A phenylalanine on a surface loop of Clostridium DNA mismatch repair protein MutT forms the centrepiece of this target site. A 65-residue minibinder starts out with hydrophobic side chains gathered around its ring.

Target sequence: MKQMIFGEKLKDKEYTDRIGAYGLIFQNHKIAVIKLPVGYFLPGGGVEKGESHEQCLKREFMEELGCTINIKDFVCIGSSYHFGRRFNKYIHSIGNFYLADSLKKVSEPTERDHQLVWLNVEEAHNKMFLDHQAWAIKQGYIFLKNLNNNKN

Starting binder: MAEKERKLSREEKIEILEMMLDYLQSGSMSVERARDILKRFGGDPFDPQAMIKSIEELLAKLKKE

Modelled complex:
Amino acid sequence: MKQMIFGEKLKDKEYTDRIGAYGLIFQNHKIAVIKLPVGYFLPGGGVEKGESHEQCLKREFMEELGCTINIKDFVCIGSSYHFGRRFNKYIHSIGNFYLADSLKKVSEPTERDHQLVWLNVEEAHNKMFLDHQAWAIKQGYIFLKNLNNNKN
Amino acid sequence: MAEKERKLSREEKIEILEMMLDYLQSGSMSVERARDILKRFGGDPFDPQAMIKSIEELLAKLKKE
Repeated sequence: MKQMIFGEKLKDKEYTDRIGAYGLIFQNHKIAVIKLPVGYFLPGGGVEKGESHEQCLKREFMEELGCTINIKDFVCIGSSYHFGRRFNKYIHSIGNFYLADSLKKVSEPTERDHQLVWLNVEEAHNKMFLDHQAWAIKQGYIFLKNLNNNKN
Repeated sequence: MAEKERKLSREEKIEILEMMLDYLQSGSMSVERARDILKRFGGDPFDPQAMIKSIEELLAKLKKE
């Protein structure tokens, strides 16, 4: 299992875990990302109480893009430690990253500020707001290439 | 016509800048990525060590009104 931790965990602080699930959809050497007014992010979000990661991904893609997907391989865990000033809490964000395919729009999204954009992998990596999401893009691309090489 | 980009509210600007500060100070956001984002606020990041100060100054201005 591949994982990487971003930021410094302070030893004497109590952290709140925030578990998320995110989709890595590669097509023609590009990756699907979400452009928001604030920046670029991978589609996905926080896992809600009682959800599996698959349920979370399907819900988030519907809310953000109005799309269905086919969830594939688990790739990696990228996490970060930070202090969330707005919530006055130390946060341990834990991102679970999955390959996915068959992105298909089937309705209007409920989150209207989310714009689907296809970027080449290097551009997507450089534009991500969050370092652990940028790292996960590269891990997913390597993972996908290794799968293709092993099909011989 | 070109797609029009929605303007950020004062509260959205504050949220972005606080998130950037949080991630930069914890070591979980690169200076390069922070610099690219700050360009949207008219920032001029010449010095990585000055990046934190620039964000703090922008936040102080926004929070005054």

That residue is target Phe129. The binder's first helix also runs past target His82 and Arg85, the loop after it lies near target Phe6 and Glu8, and the second helix reaches target Asp131. Every structure and binding effect described here is computed, not measured.

## Candidate 1: G27E

Binder Gly27, in the loop after the first helix, only grazes target Gly7. With glutamate there, the design is a poorer predicted binder, and the starting sequence remains the current lead. The model cannot place Glu27 reliably, but repulsion from nearby target Glu8 is a plausible cause.

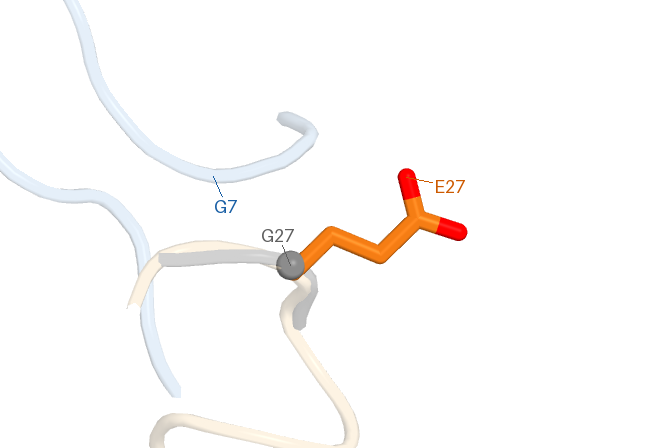
G27E beside target Gly7, with the old side chain in gray, the new one in orange and the target in blue. Each close-up shows one of several predicted models, with close polar atoms joined by dashes; the discussion ignores those that don't recur across predictions.

## Candidate 2: M19R

Binder Met19, in the first helix, rests against target Phe129. The modelled interface improves with arginine, and this becomes the current lead. Arg19 keeps that contact and also reaches target Phe41. Arginine's long chain and flat, charged tip suit aromatic rings, which may outweigh the like charge of nearby target Arg86.

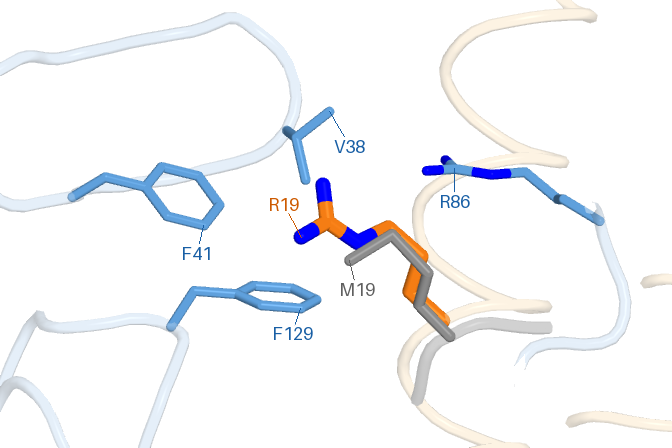
M19R among target Val38, Phe41, Arg86 and Phe129.

## Candidate 3: E12D, R19M and E56K

In the binder's first helix, Glu12 touches target Pro37 and Arg19 meets target Phe41 and Phe129, while Glu56 in the third helix has no lasting partner. Predicted binding is about the same, so the current lead stays. Asp12 barely reaches the proline, Met19 touches only target Phe129, and binder Tyr23 trades its contact with that ring for a hydrogen bond to target His82. The contacts do not establish why undoing M19R costs so little here.

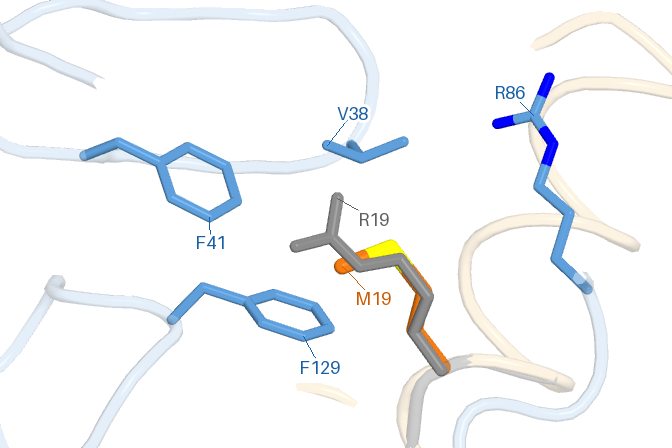
R19M with target Val38, Phe41, Arg86 and Phe129.

## Candidate 4: S28V

Ser28, in the binder's loop, lies against target Phe6. The valine version is expected to be a weaker binder and is dropped. Val28 adds contact with target Ser80, but among other shifts, the backbone hydrogen bond between binder Ser26 and target Glu8 disappears. A branched side chain may push this loop out of position.

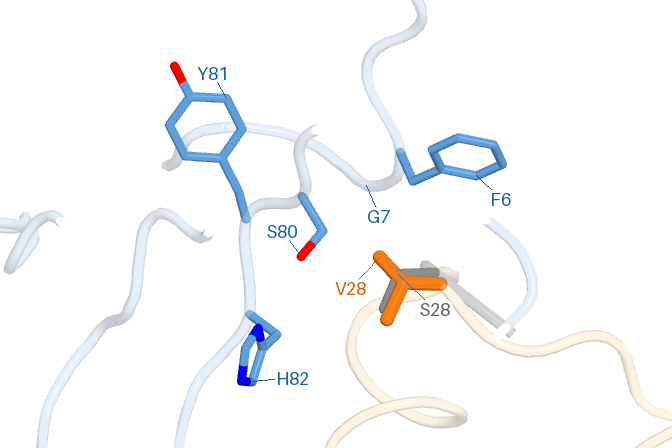
S28V near target Phe6, Gly7, Ser80, Tyr81 and His82.

## Candidate 5: D22E

Binder Asp22, in the first helix, nestles against target Phe83 and Arg85, forming a salt bridge with the arginine and a hydrogen bond to its backbone. The modelled interface deteriorates sharply, and aspartate is retained. Glu22 has no dependable modelled position. Since the charge is unchanged, the extra methylene probably spoils a closely fitted geometry.

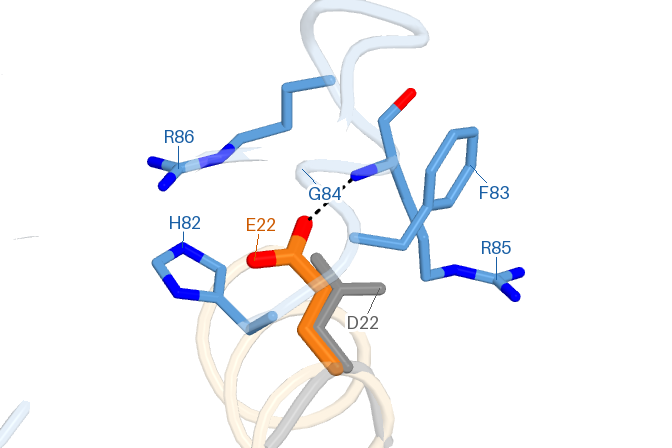
D22E beside the target stretch from His82 to Arg86.

## Candidate 6: G27K

Binder Gly27, still just brushing target Gly7, now becomes lysine. The result is a better predicted binder and takes over as the current lead. Lys27 lies along target Glu8 and forms a salt bridge with it. Charge complementarity would explain why lysine and glutamate have opposite effects here.

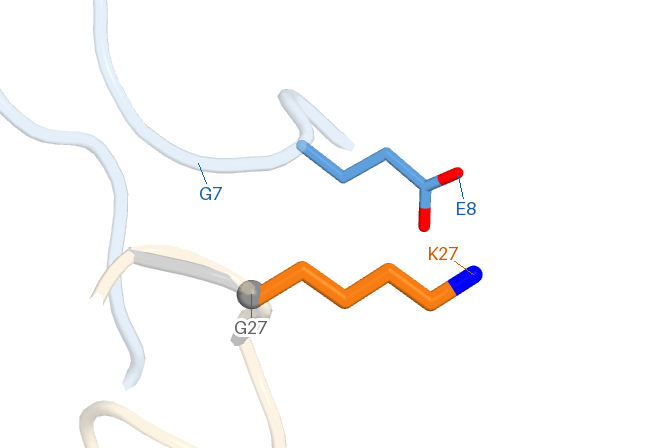
G27K with target Gly7 and Glu8.

## Candidate 7: I16F, Y23F and D36P

In the binder's first helix, Ile16 touches target Val38, and Tyr23 touches target His82, Phe129 and Leu130. Asp36, in its second helix, skims target Asn126. Together these changes give a poorer predicted binder, and none is kept.

Phe16 gains contact with target Phe129, Phe23 loses it, and Pro36 has no stable partner. Binder Arg33 also loses a hydrogen bond to the backbone of target Asn126. Proline may distort the helix, though its effect is not isolated.

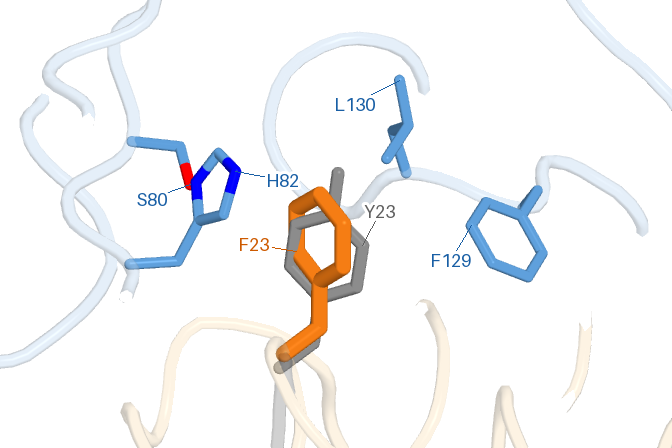
Y23F among target Ser80, His82, Phe129 and Leu130.

## Candidate 8: S28A and D36R

Binder Ser28 sits against target Phe6, while binder Asp36 hardly reaches target Asn126. The modelled interface improves, and both changes enter the current lead. Ala28 makes only light contacts, Arg36 settles against target Asn126, and binder Lys27 gains a backbone hydrogen bond with target Gly7, although binder Tyr23 leaves target Phe129. A better seated loop, arginine's reach or both could be responsible.

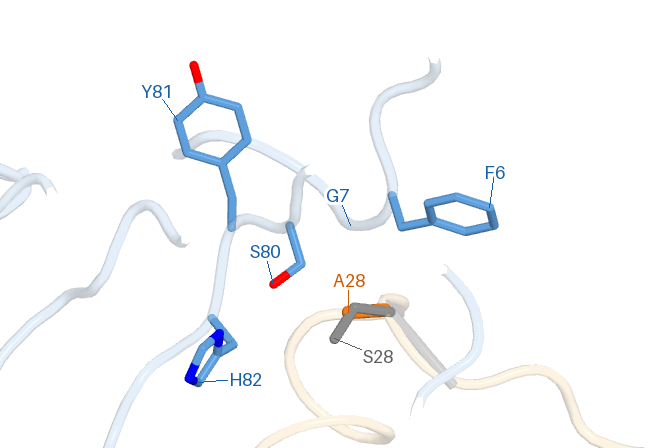
S28A near target Phe6, Gly7, Ser80, Tyr81 and His82.

## Candidate 9: S54T

Ser54, in the binder's third helix, has no persistent contact with the target. Threonine leaves predicted binding essentially unchanged and is not adopted. It finds no partner either, which likely explains the indifference.

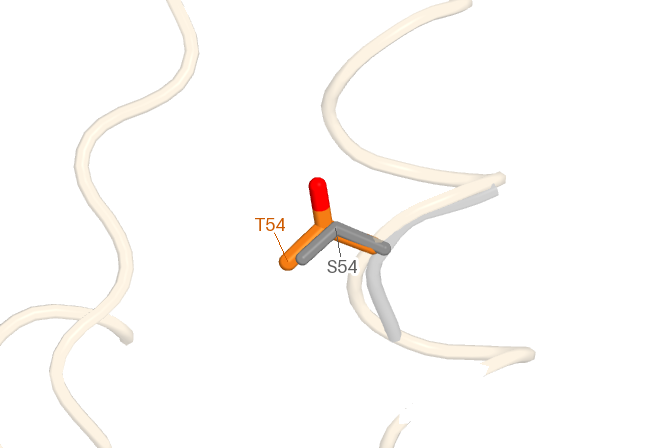
S54T, with no target residue close enough to draw.

## Candidate 10: L21Y and S30R

Binder Leu21, in the first helix, leans on target Arg85. Ser30, in the binder's loop, hydrogen-bonds to target Asp131 through both backbone and side chain. This candidate is expected to be a weaker binder, so the current lead stands.

Tyr21 scarcely meets target Arg85, and binder Gln25 loses its hydrogen bond to that residue. Arg30 still touches target Asp131 but keeps only the backbone bond. Either change could be costly, despite a new salt bridge from binder Glu18 to target Arg85.

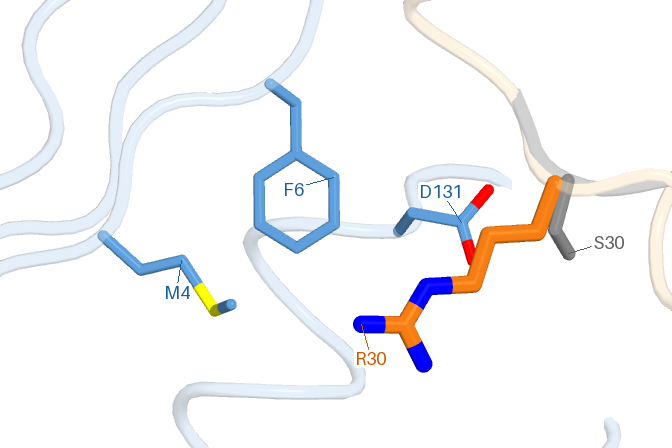
S30R with target Met4, Phe6 and Asp131.

## Candidate 11: E12D

Binder Glu12, early in the first helix, rests on target Pro37. The modelled interface holds about steady, and the current lead keeps glutamate. Asp12 touches the same proline, suggesting that the acid's length matters little here.

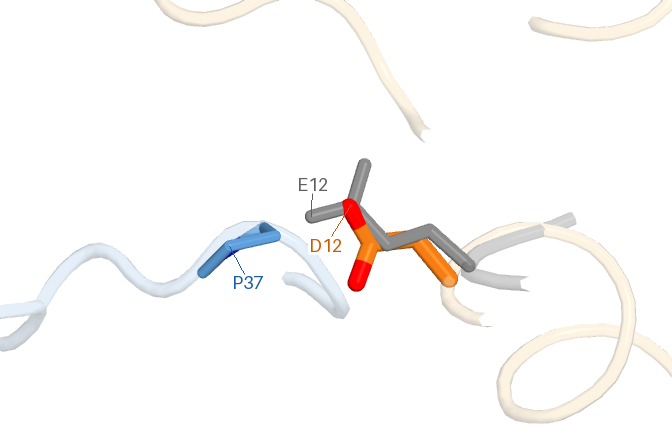
E12D beside target Pro37.

## Candidate 12: E12D, Y23L and G43K

Binder Glu12 contacts target Pro37, binder Tyr23 contacts target His82 and Leu130, and Gly43 occupies a binder loop with no regular target partner. A better predicted binder results, and all three changes join the current lead.

Leu23 keeps target His82 and exchanges target Leu130 for Phe129. Asp12 only brushes the proline, and Lys43 finds no partner. Since E12D alone is neutral, leucine's fit against the central ring is an attractive explanation, but no candidate separates it from the accompanying changes.

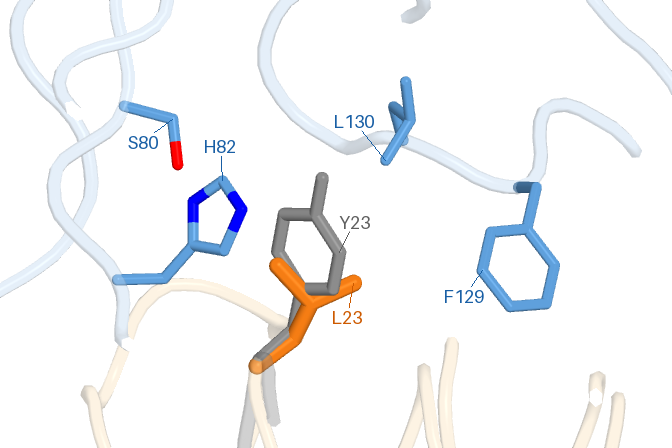
Y23L among target Ser80, His82, Phe129 and Leu130.

## Candidate 13: R33E

Binder Arg33, in the second helix, hydrogen-bonds to the backbones of target His125, Asn126 and Met128. It also lies against target Phe129 and forms a salt bridge with target Asp131. With glutamate, the design is expected to be a much weaker binder and is discarded. The placement of Glu33 is uncertain, but a carboxylate cannot donate those hydrogen bonds and would probably repel the aspartate.

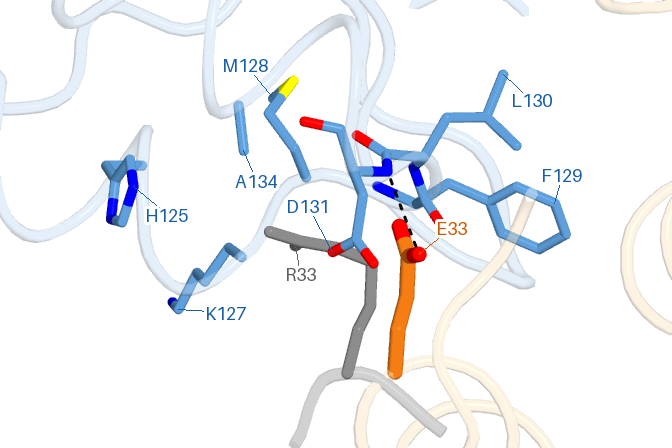
R33E near target His125, Met128, Phe129 and Asp131.

## Candidate 14: R33K

The same binder arginine, linking the target backbone to target Asp131, now becomes lysine. The modelled interface deteriorates, so arginine stays. Lys33 preserves the salt bridge and the contact with target Phe129, but of the backbone bonds only that to target Met128 survives. Positive charge alone seems insufficient without arginine's broad array of hydrogen-bond donors.

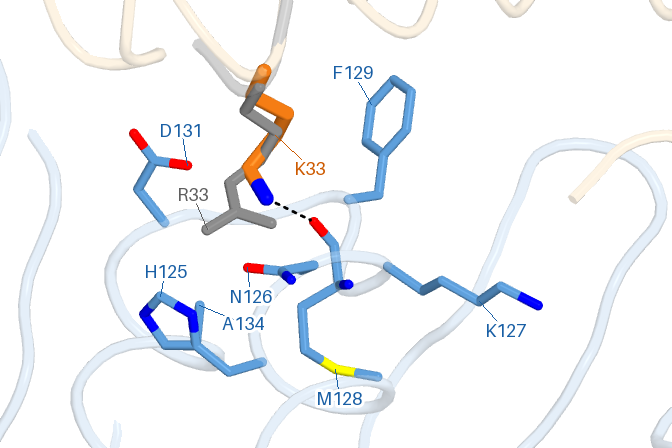
R33K near target His125, Asn126, Met128, Phe129 and Asp131.

## Candidate 15: S30V

Binder Ser30 holds target Asp131 through its backbone and hydroxyl. Valine makes a poorer predicted binder and is set aside. Val30 touches the aspartate and keeps the backbone bond, but has no hydroxyl to offer. Losing the side-chain bond, as also happens with S30R, is the likely cost.

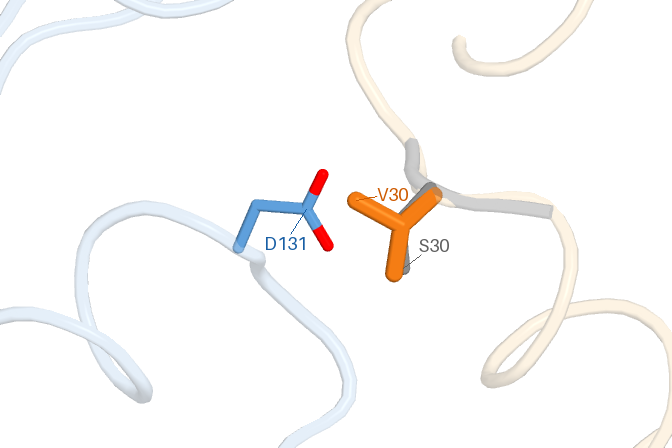
S30V beside target Asp131.

## Candidate 16: A2S

Ala2, near the binder's amino terminus, makes no sustained target contact. Predicted binding hardly moves, and the current lead is unchanged. Ser2 is presumably too far from the interface to matter.

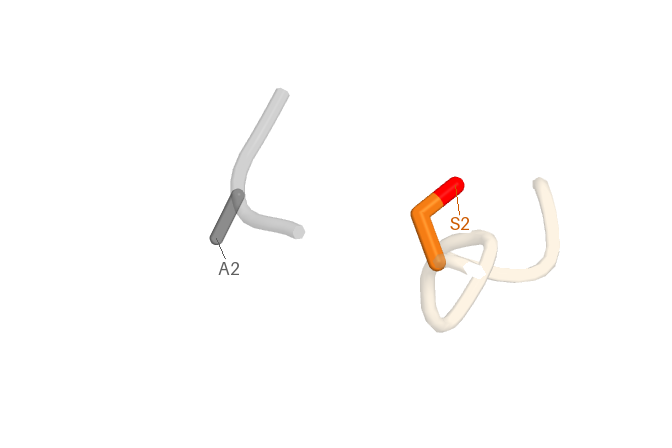
A2S, with the old binder laid onto the new pose and no target residue close enough to draw.

## What the predictions favor

The best design overall is candidate 12, a far better predicted binder than the start, with a confidently modelled interface. It carries E12D, M19R, Y23L, G27K, S28A, D36R and G43K.

Final binder: MAEKERKLSREDKIEILERMLDLLQSKAMSVERARRILKRFGKDPFDPQAMIKSIEELLAKLKKE

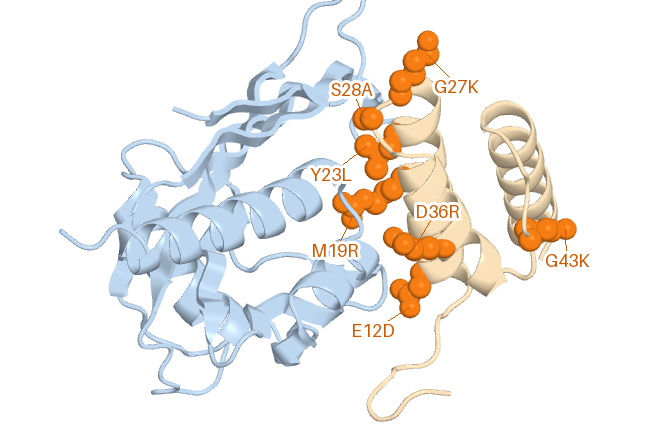
The whole final complex, with the target in pale blue, the binder in pale orange and side chains that differ from the start as orange spheres.

The predictions favor precisely fitted polar groups on the binder: Asp22 against target Arg85, Arg33 against target Asp131 and the nearby backbone, and the Ser30 hydroxyl on that same aspartate. Around target Phe129, they favor a hydrophobic cradle of binder Met20, Leu23, Met29 and Ile37, with binder Arg19 extending to target Phe41. In the binder's loop, they favor a positive residue at 27, facing target Glu8, and probably a small one at 28. Support for binder Leu23, Ala28 and Arg36 comes only from combined changes.

The changes to avoid in the binder are acids at 27 or 33, valine at 28 or 30, and possibly proline in the second helix. Even the conservative D22E and R33K weaken predicted binding, so at these positions side-chain shape appears to matter along with charge.